A tryptophan surrounded by methionines is the landmark of this site, which lies across the strands and loops of a DUF1579 domain-containing protein from an unclassified Pseudomonadota bacterium. The binder is a 119-residue nanobody that reaches it mainly through CDR3. Structures and outcomes alike are computed, with no experiment behind them.

Target sequence: MKARNILLSLLFSLASVAYSSEKSAPDQKMAEMMKAWQDSATPGPEHAMLKSLVGKWKVTTKSWQSEGAVPEETVGSSTFKSILGGRFVQQDFKGKMMGQSYEGTGMMGYNNVTKKFESTWHDSMSTASMRLEGTFDPTTKVIAETGEYHCPIRKSSQKMRSEFKIIDNNNATFTMYMPDMATGKEFKGMEQVYKRQ

Starting nanobody: QVQLVESGGGLVQAGGTLKLSCAASGSISSFVKMAWYRQAPGKQRELVASIIRDGGTDYADSVKGRFTISKDNAENTLYLRMNSLKPEDTAVYYCKANKVLFGLIFAYWGQGTQVTVSS

Co-folded model of the target and the binder:
Amino acid sequence: MKARNILLSLLFSLASVAYSSEKSAPDQKMAEMMKAWQDSATPGPEHAMLKSLVGKWKVTTKSWQSEGAVPEETVGSSTFKSILGGRFVQQDFKGKMMGQSYEGTGMMGYNNVTKKFESTWHDSMSTASMRLEGTFDPTTKVIAETGEYHCPIRKSSQKMRSEFKIIDNNNATFTMYMPDMATGKEFKGMEQVYKRQ
Amino acid sequence: QVQLVESGGGLVQAGGTLKLSCAASGSISSFVKMAWYRQAPGKQRELVASIIRDGGTDYADSVKGRFTISKDNAENTLYLRMNSLKPEDTAVYYCKANKVLFGLIFAYWGQGTQVTVSS
């Protein structure tokens, strides 16, 4: 009875040692691939930065129709929530634009493989999708992103860029730049001031 | 590409009536806002009247009670009915339309139509 239990324990231990003591080139390659996949899937500091946005915000929006125009100013709200195991933050915005009710939803993430922030936006004014990607500068606290949209006016791709600055727990700003429809010169098309509620 | 073309301007006596039209080359139901502006010689271009998608209207104080903005989505046309015209209403009248995409405001302008009110 005791000898049988010792033999089973030894066989189990020998199997464990044999398995762990030798790694072939294919086994090392497999381990490297599994680590790379795990690292790509695991939330990190950039995801934690985005998660700091979670909550409700008062949003003051200024919008310009062209360079030098008088901006329209409106007040709306956003709610940010962490989703998909902390890998993304979803924003739901409500406000007004040009006297109309306006709703938008966006998603912000960080791709561990490309080392890029990625953002999307969809709203109640069109059927188009916007996608932006970019990088964070820790000196300025700005996430600077760029992307393109297909302009329904010009029937062509147009460039845009944005700056999202996380000032502190209670304060952030967002700015979007676009080319002027007449001159092609870049100008600030929209600016938002976020204050945590 | 959307095109806005104004018509219905001309010469009219003080106290008279004109109806301006702004024909769009595409659907106006997609515009968040449409408006009439005017520019008199030597003056800045000013808002006259506006209409938003849900039908809400707004007017400059100088034209309230005399001018009526309207639109016909089926005809893709914006209108300005101008009653009790005064010499100070003399200007080039411009049609404007706005779209919103990704929170950005886009503007389209017509070429304008002349309105002249003689005393």

Numbering runs sequentially along each chain, not by an antibody scheme. Every edit is to the binder, and each trial is compared with the best design so far, the parent.

Trial 1 changes Ile52 to Leu in CDR2 and Asn98 to Gln in CDR3. Ile52 grazes target Met98, Gly99 and Gln100, while Asn98 hydrogen-bonds to target Gln65 and rests on Met98. Against the parent, predicted binding is weaker. Leu52 packs on target Gln100 and Gln98 keeps the hydrogen bond, but binder positions 98 and 33 both lose target Met98, which may be the cost.

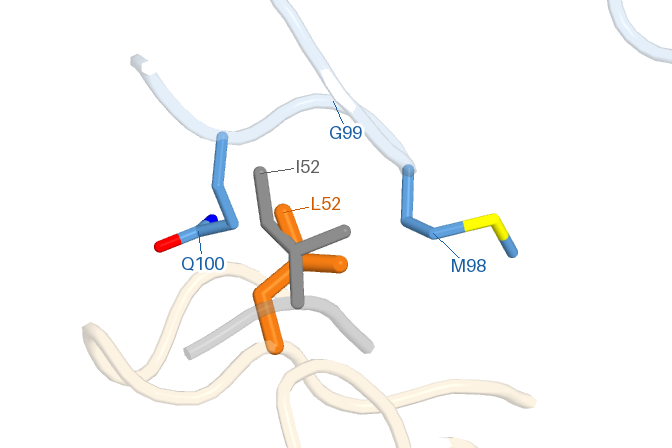
Ile52 to Leu beside target Met98, Gly99 and Gln100, with the old side chain gray, the new one orange and target residues blue. In every panel, a dashed line is a polar contact in that particular model; some don't hold up in repeat predictions, and the text doesn't count them.

Trial 2 changes the same lightly engaged Ile52 to Phe. The short version: likely no change in binding. The ring only brushes target Met98 and Gln100, so its extra bulk seems to find little use.

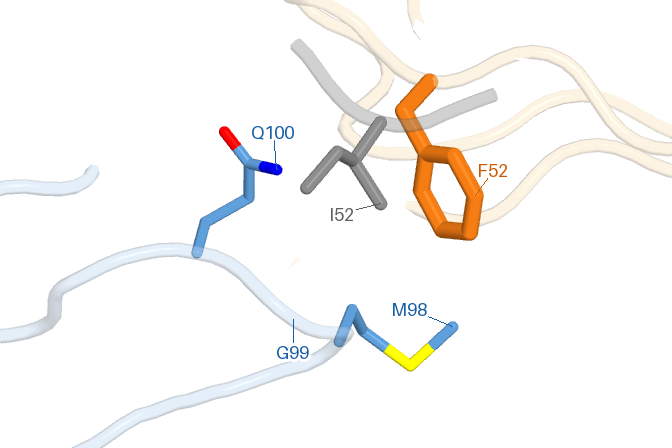
Ile52 to Phe near target Met98, Gly99 and Gln100.

Trial 3 takes Leu101 to Ala and Ile105 to Thr in CDR3. Leu101 lies against target Tyr149, and Ile105 against target Ser63, Gln65, Met97 and Met98. The predicted effect on binding is a reduction. Ala101 loses the tyrosine and Thr105 keeps only Met98. Both smaller side chains give up packing, so either could be responsible.

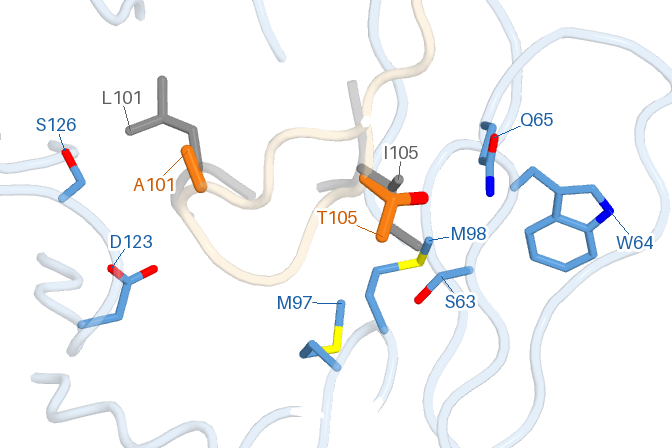
Leu101 to Ala and Ile105 to Thr, with target Ser63, Gln65, Met97, Met98, Asp123 and Ser126.

Trial 4 changes Ile105 to Gln, at that same partly polar patch. The modelled interface is plausibly more stable, and this becomes the parent. Gln105 keeps all of isoleucine's partners and hydrogen-bonds to target Gln65 and Glu72, while binder Asp54 engages target Gln100. Glutamine probably suits the spot by combining reach with a polar tip.

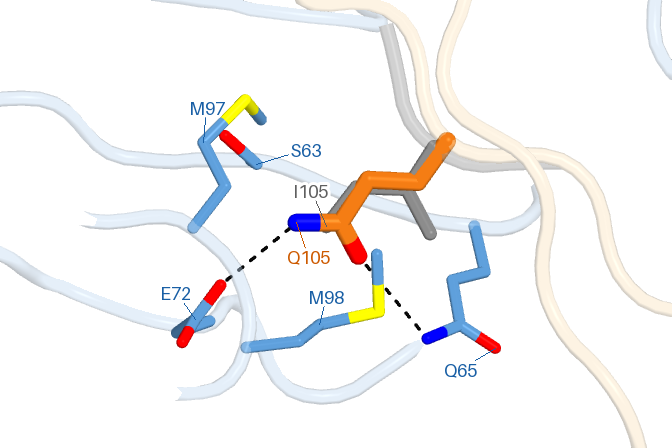
Ile105 to Gln among target Ser63, Gln65, Glu72, Met97 and Met98.

Trial 5 changes Gly103 to Met. This CDR3 glycine lightly touches target Ser63, Met97, Tyr102, Asp123 and Met190. Against the parent, predicted binding is far weaker. No reliable pose emerges, which suggests that the loop, as it sits in this parent, cannot accommodate the side chain.

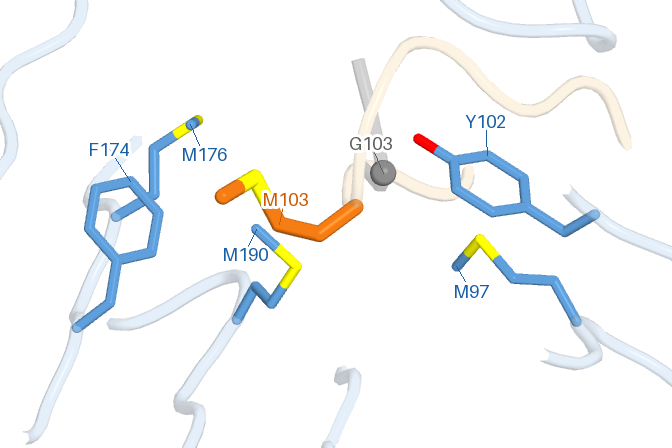
Gly103 to Met, laid onto the parent's pose, with target Met97, Tyr102, Met176 and Met190.

Trial 6 takes Phe102 to Asp and Leu104 to Trp. Phe102 nestles among target Trp121, Ala128, Ser129, Met130 and Tyr149, its backbone hydrogen-bonded to Asp123. Leu104 meets target Met176, Met178 and Gly189. In short, binding is likely much worse. The model cannot place the binder with confidence. Burying a charge and crowding the methionines are both plausible causes.

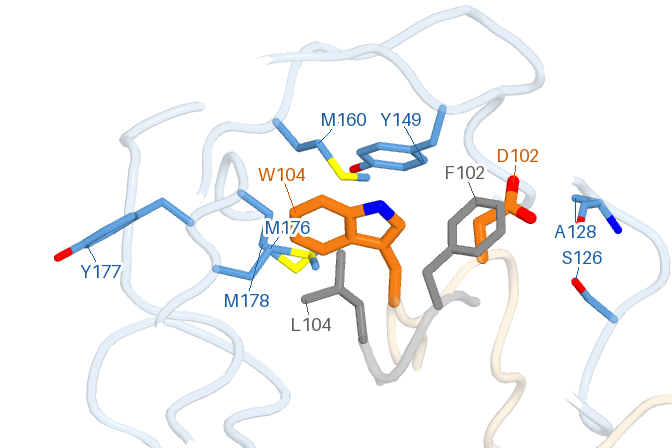
Phe102 to Asp and Leu104 to Trp, laid onto the parent's pose, with target Ala128, Tyr149, Met176 and Met178.

Trial 7 changes Lys99 to Arg and Gln105 to Val. Lys99, in CDR3, skims target Pro152, and Gln105 hydrogen-bonds to target Gln65 and Glu72. The predicted effect is neutral. Arg99 stays peripheral, while Val105 packs on target Gln65 and Met98 without hydrogen bonds. Those bonds look dispensable here, though the contacts don't explain why their loss is tolerated.

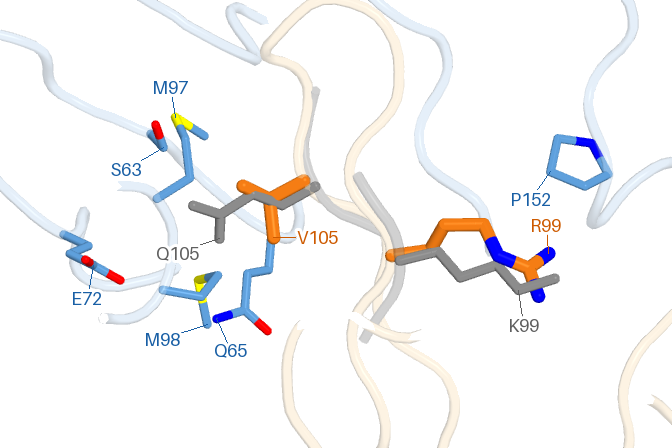
Lys99 to Arg and Gln105 to Val, with target Gln65, Glu72, Met98 and Pro152.

Trial 8 combines Asp54 to Ser, Phe102 to Trp and Ala107 to Gly. Asp54 in CDR2 bonds to target Gln100, Phe102 occupies the pocket by target Trp121, and Ala107 in CDR3 rests on target Gln65. The modelled interface is plausibly much less stable. Trp102 keeps the old partners, adding target Met160 and a bond to the Ala128 backbone. However, Ser54 retains only its backbone bond and Gly107 nearly lets go, so the tryptophan need not be the culprit.

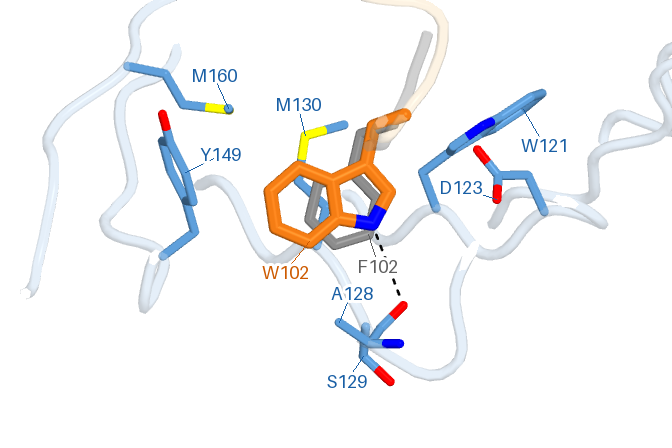
Phe102 to Trp among target Trp121, Ala128, Met130, Tyr149 and Met160.

Trial 9 changes Ala107, on target Gln65, to Tyr. Against the parent, predicted binding is equivalent. The ring also reaches target Met181, but hydrogen bonds shuffle elsewhere: binder Gln105, for instance, swaps target Glu72 for Ser63. Gains and losses may cancel.

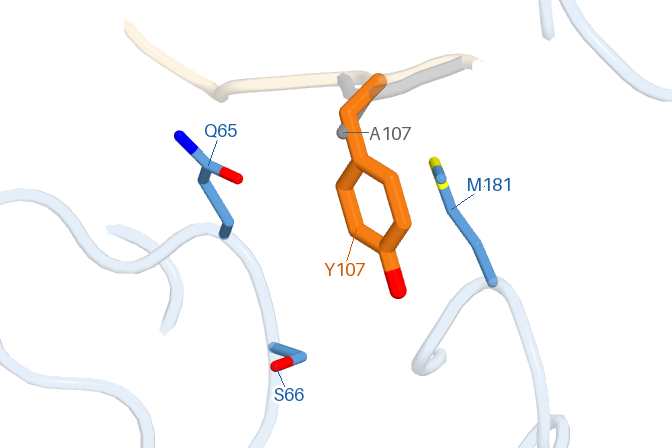
Ala107 to Tyr beside target Gln65, Ser66 and Met181.

Trial 10 changes Val32 to Thr in CDR1, where valine contacts target Met98, Gln100 and Met125. The short version: likely no change in binding. Threonine has nearly the same shape and keeps the same partners, so the hydroxyl appears tolerated.

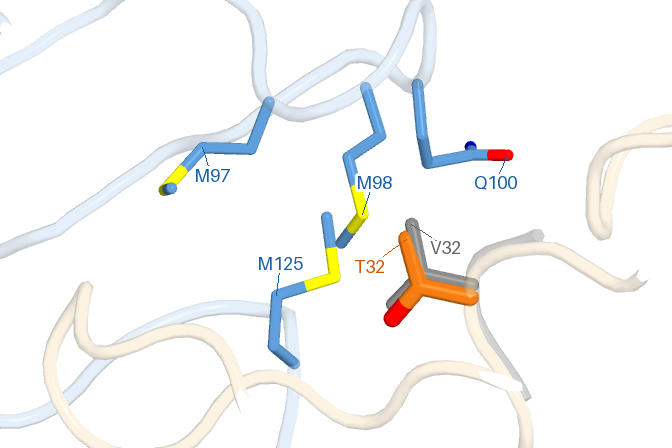
Val32 to Thr against target Met98, Gln100 and Met125.

Trial 11 changes Asn98, which bonds to target Gln65 and packs on target Met98, to Pro. The predicted effect on binding is a large reduction. No trustworthy pose is found. Proline removes the amide side chain and restricts the backbone, possibly distorting the base of CDR3.

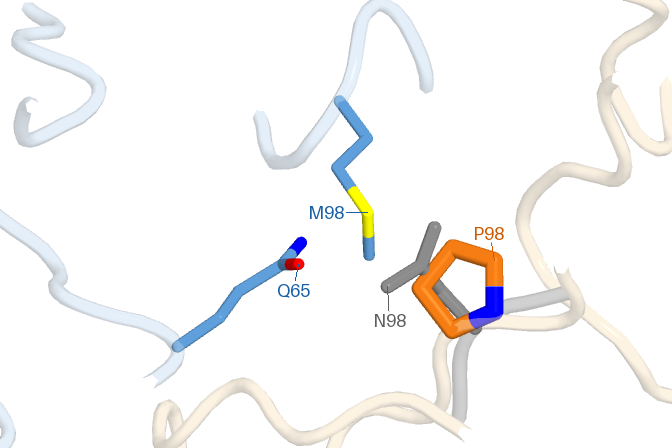
Asn98 to Pro near target Gln65 and Met98.

Trial 12 changes Gly103, in light contact around target Met97 and Tyr102, to Asn. The modelled interface is plausibly far less stable. Again the binder has no dependable placement. A polar side chain fares no better than methionine in this parent, pointing to limited room or a backbone shape that needs glycine.

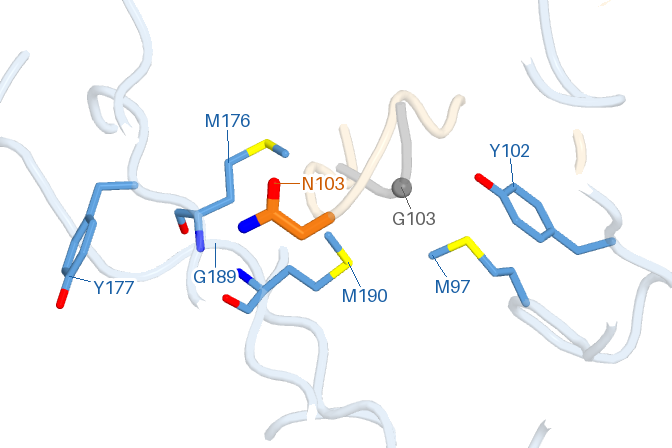
Gly103 to Asn, laid onto the parent's pose, with target Met97, Tyr102, Met176 and Met190.

Trial 13 pairs Val100 to Leu with Ala107 to Tyr. Val100, in CDR3, packs on target Met97 and Met125, and Ala107 on target Gln65. Against the parent, predicted binding is stronger, and both edits carry forward. Leu100 adds target Met98 and Tyr107 adds Met181, while binder Gln105 trades its bonds to target Gln65 and Glu72 for one to Ser63. Since Tyr107 alone is neutral, leucine's longer reach among the methionines probably matters, by itself or together with the tyrosine.

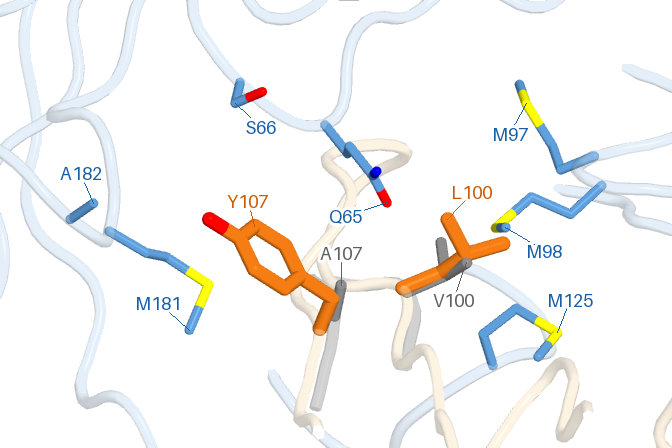
Val100 to Leu and Ala107 to Tyr, with target Gln65, Met97, Met98, Met125 and Met181.

Trial 14 takes Gly103 to Met, Leu104 to Met and Tyr108 to Thr. Gly103 grazes target Tyr102 and Met190, Leu104 contacts target Met176, Met178 and Gly189, and Tyr108, at the end of CDR3, leans on target Ile153. In short, binding is likely better, and this is the new parent.

Met103 now packs among target Phe93, Met97, Tyr102, Trp121 and Met190, and Met104 swaps target Gly189 for Tyr149. Thr108 stays on target Ile153, which also gains a backbone hydrogen bond with binder Val2. Met103 loses the pose in trial 5, so context evidently matters. Perhaps flexible Met104 lets the loop settle differently, but positions 100, 107 and 108 differ too, and no edit can take sole credit.

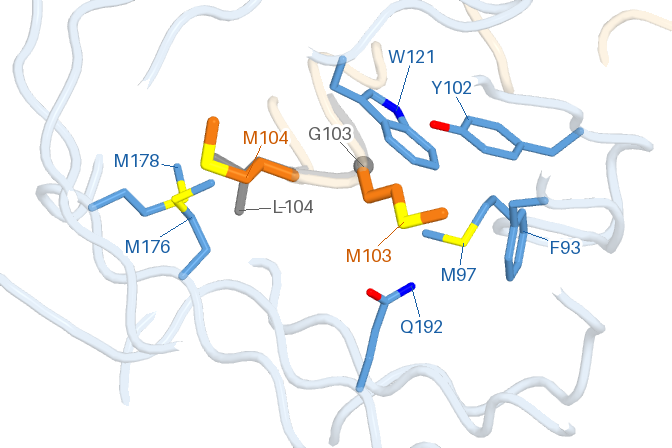
Gly103 to Met and Leu104 to Met among target Phe93, Met97, Tyr102, Trp121, Met176 and Met178.

Trial 15 changes Tyr107, which packs on target Gln65 and Met181, to Gly. The predicted effect on binding is a large reduction. The binder adopts a different pose, with the Gly107 backbone bonded to target Gln100. Because alanine serves in earlier parents, glycine's flexibility may matter as much as the missing ring.

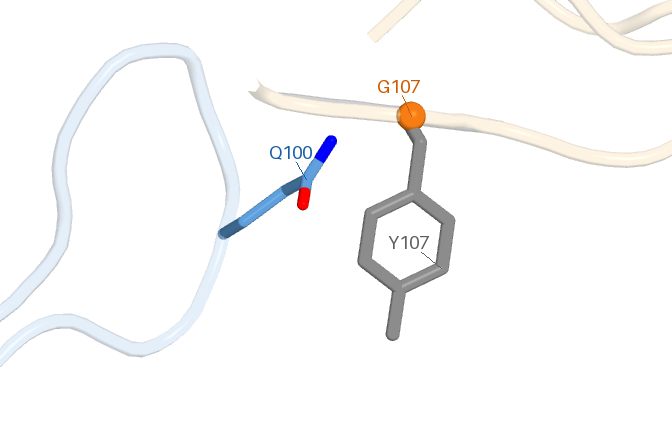
Tyr107 to Gly, with the parent laid onto the new pose and target Gln100 shown.

Trial 16 combines Leu101 to Glu, Met103 to Gly and Met104 to Leu. Leu101 lies on target Tyr149 and Pro152, Met103 fills the pocket by target Trp121, and Met104 meets target Tyr149, Met176 and Met178. The modelled interface is plausibly much less stable. Glu101 bonds to target Ser126, but both it and Leu104 leave Tyr149, and Gly103 offers only a backbone bond to target Tyr102. Binder Arg53 also loses its hold on target Gln100 and Ser124. Lost hydrophobic packing is a likely contributor.

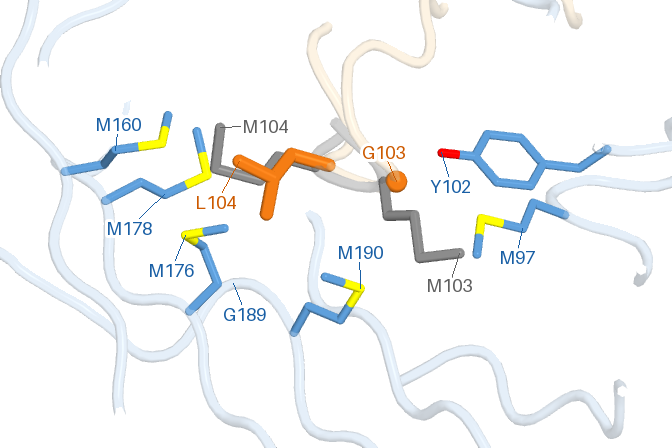
Met103 to Gly and Met104 to Leu, with target Met97, Tyr102, Met176, Met178 and Met190.

Trial 17 changes Ser30 to Thr, Arg53 to Lys and Phe106 to Leu. Ser30 in CDR1 has no lasting contact, and Arg53 in CDR2 bonds to target Gln100 and the Ser124 backbone. Phe106 in CDR3 spans target Tyr149, Cys151, Pro152, Met178 and Met181. Against the parent, predicted binding is weaker. Thr30 stays unengaged, Lys53 loses both bonds, and Leu106 keeps only Pro152 and Met181. Either loss could account for the drop.

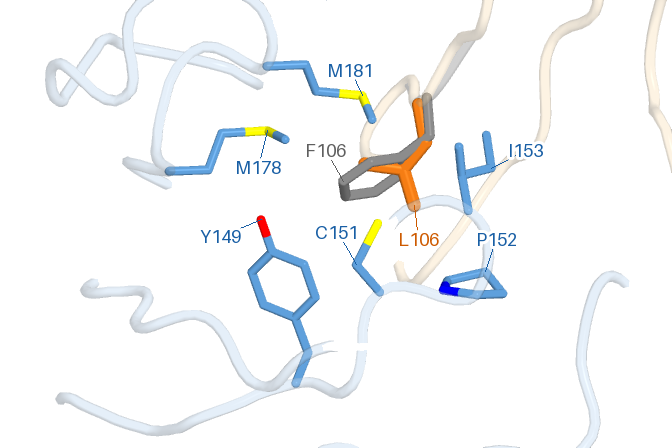
Phe106 to Leu beside target Tyr149, Cys151, Pro152, Met178 and Met181.

Trial 18 takes Lys99 to Thr, Leu101 to Glu and Tyr107 to Gly. Lys99 rests on target Pro152 and Ile153, Leu101 on target Tyr149 and Pro152, and Tyr107 on target Gln65 and Met181. The short version: likely much worse binding. Thr99 loses the proline, Glu101 puts a charge against leucine's old partners, and Gly107 hardly touches its own. Gly107 is very costly alone, so it could explain much of this.

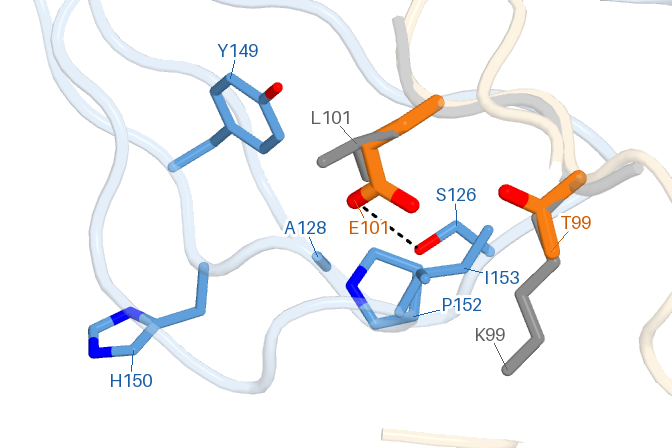
Lys99 to Thr and Leu101 to Glu, with target Ser126, Tyr149, Pro152 and Ile153.

The best design overall comes from trial 14, with a confidently modelled interface and predicted binding far better than the start. It carries Val100 to Leu, Gly103 to Met, Leu104 to Met, Ile105 to Gln, Ala107 to Tyr and Tyr108 to Thr.

Final nanobody: QVQLVESGGGLVQAGGTLKLSCAASGSISSFVKMAWYRQAPGKQRELVASIIRDGGTDYADSVKGRFTISKDNAENTLYLRMNSLKPEDTAVYYCKANKLLFMMQFYTWGQGTQVTVSS

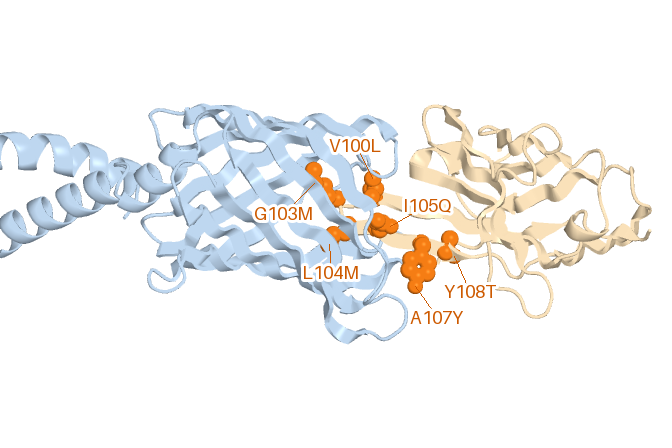
The final complex, with the target pale blue, the binder pale orange and side chains that differ from the start as orange spheres.

For this target, the predictions favor a hydrophobic CDR3 stretch fitted to the methionines and aromatics. That means leucine at binder position 100 against target Met97, Met98 and Met125, leucine at 101 on target Tyr149, and phenylalanines at 102 and 106, both also on that tyrosine. Methionine at 103 fills the pocket by target Phe93 and Trp121, but is favored only in the final setting, with Met104 and Thr108. Around this core, the favored design has polar residues: Gln105 by target Ser63 and Gln65, and Arg53 and Asp54 on target Gln100. Tyr107 bridges target Gln65 and Met181, while positions 32 and 52 allow some latitude.

The predictions argue against proline at binder position 98, glycine at 107, and a side chain at 103 in an otherwise unadjusted loop. Acidic residues at 101 or 102, tryptophan at 104 and smaller side chains at 101 or 106 also look risky, though each is seen only alongside other edits.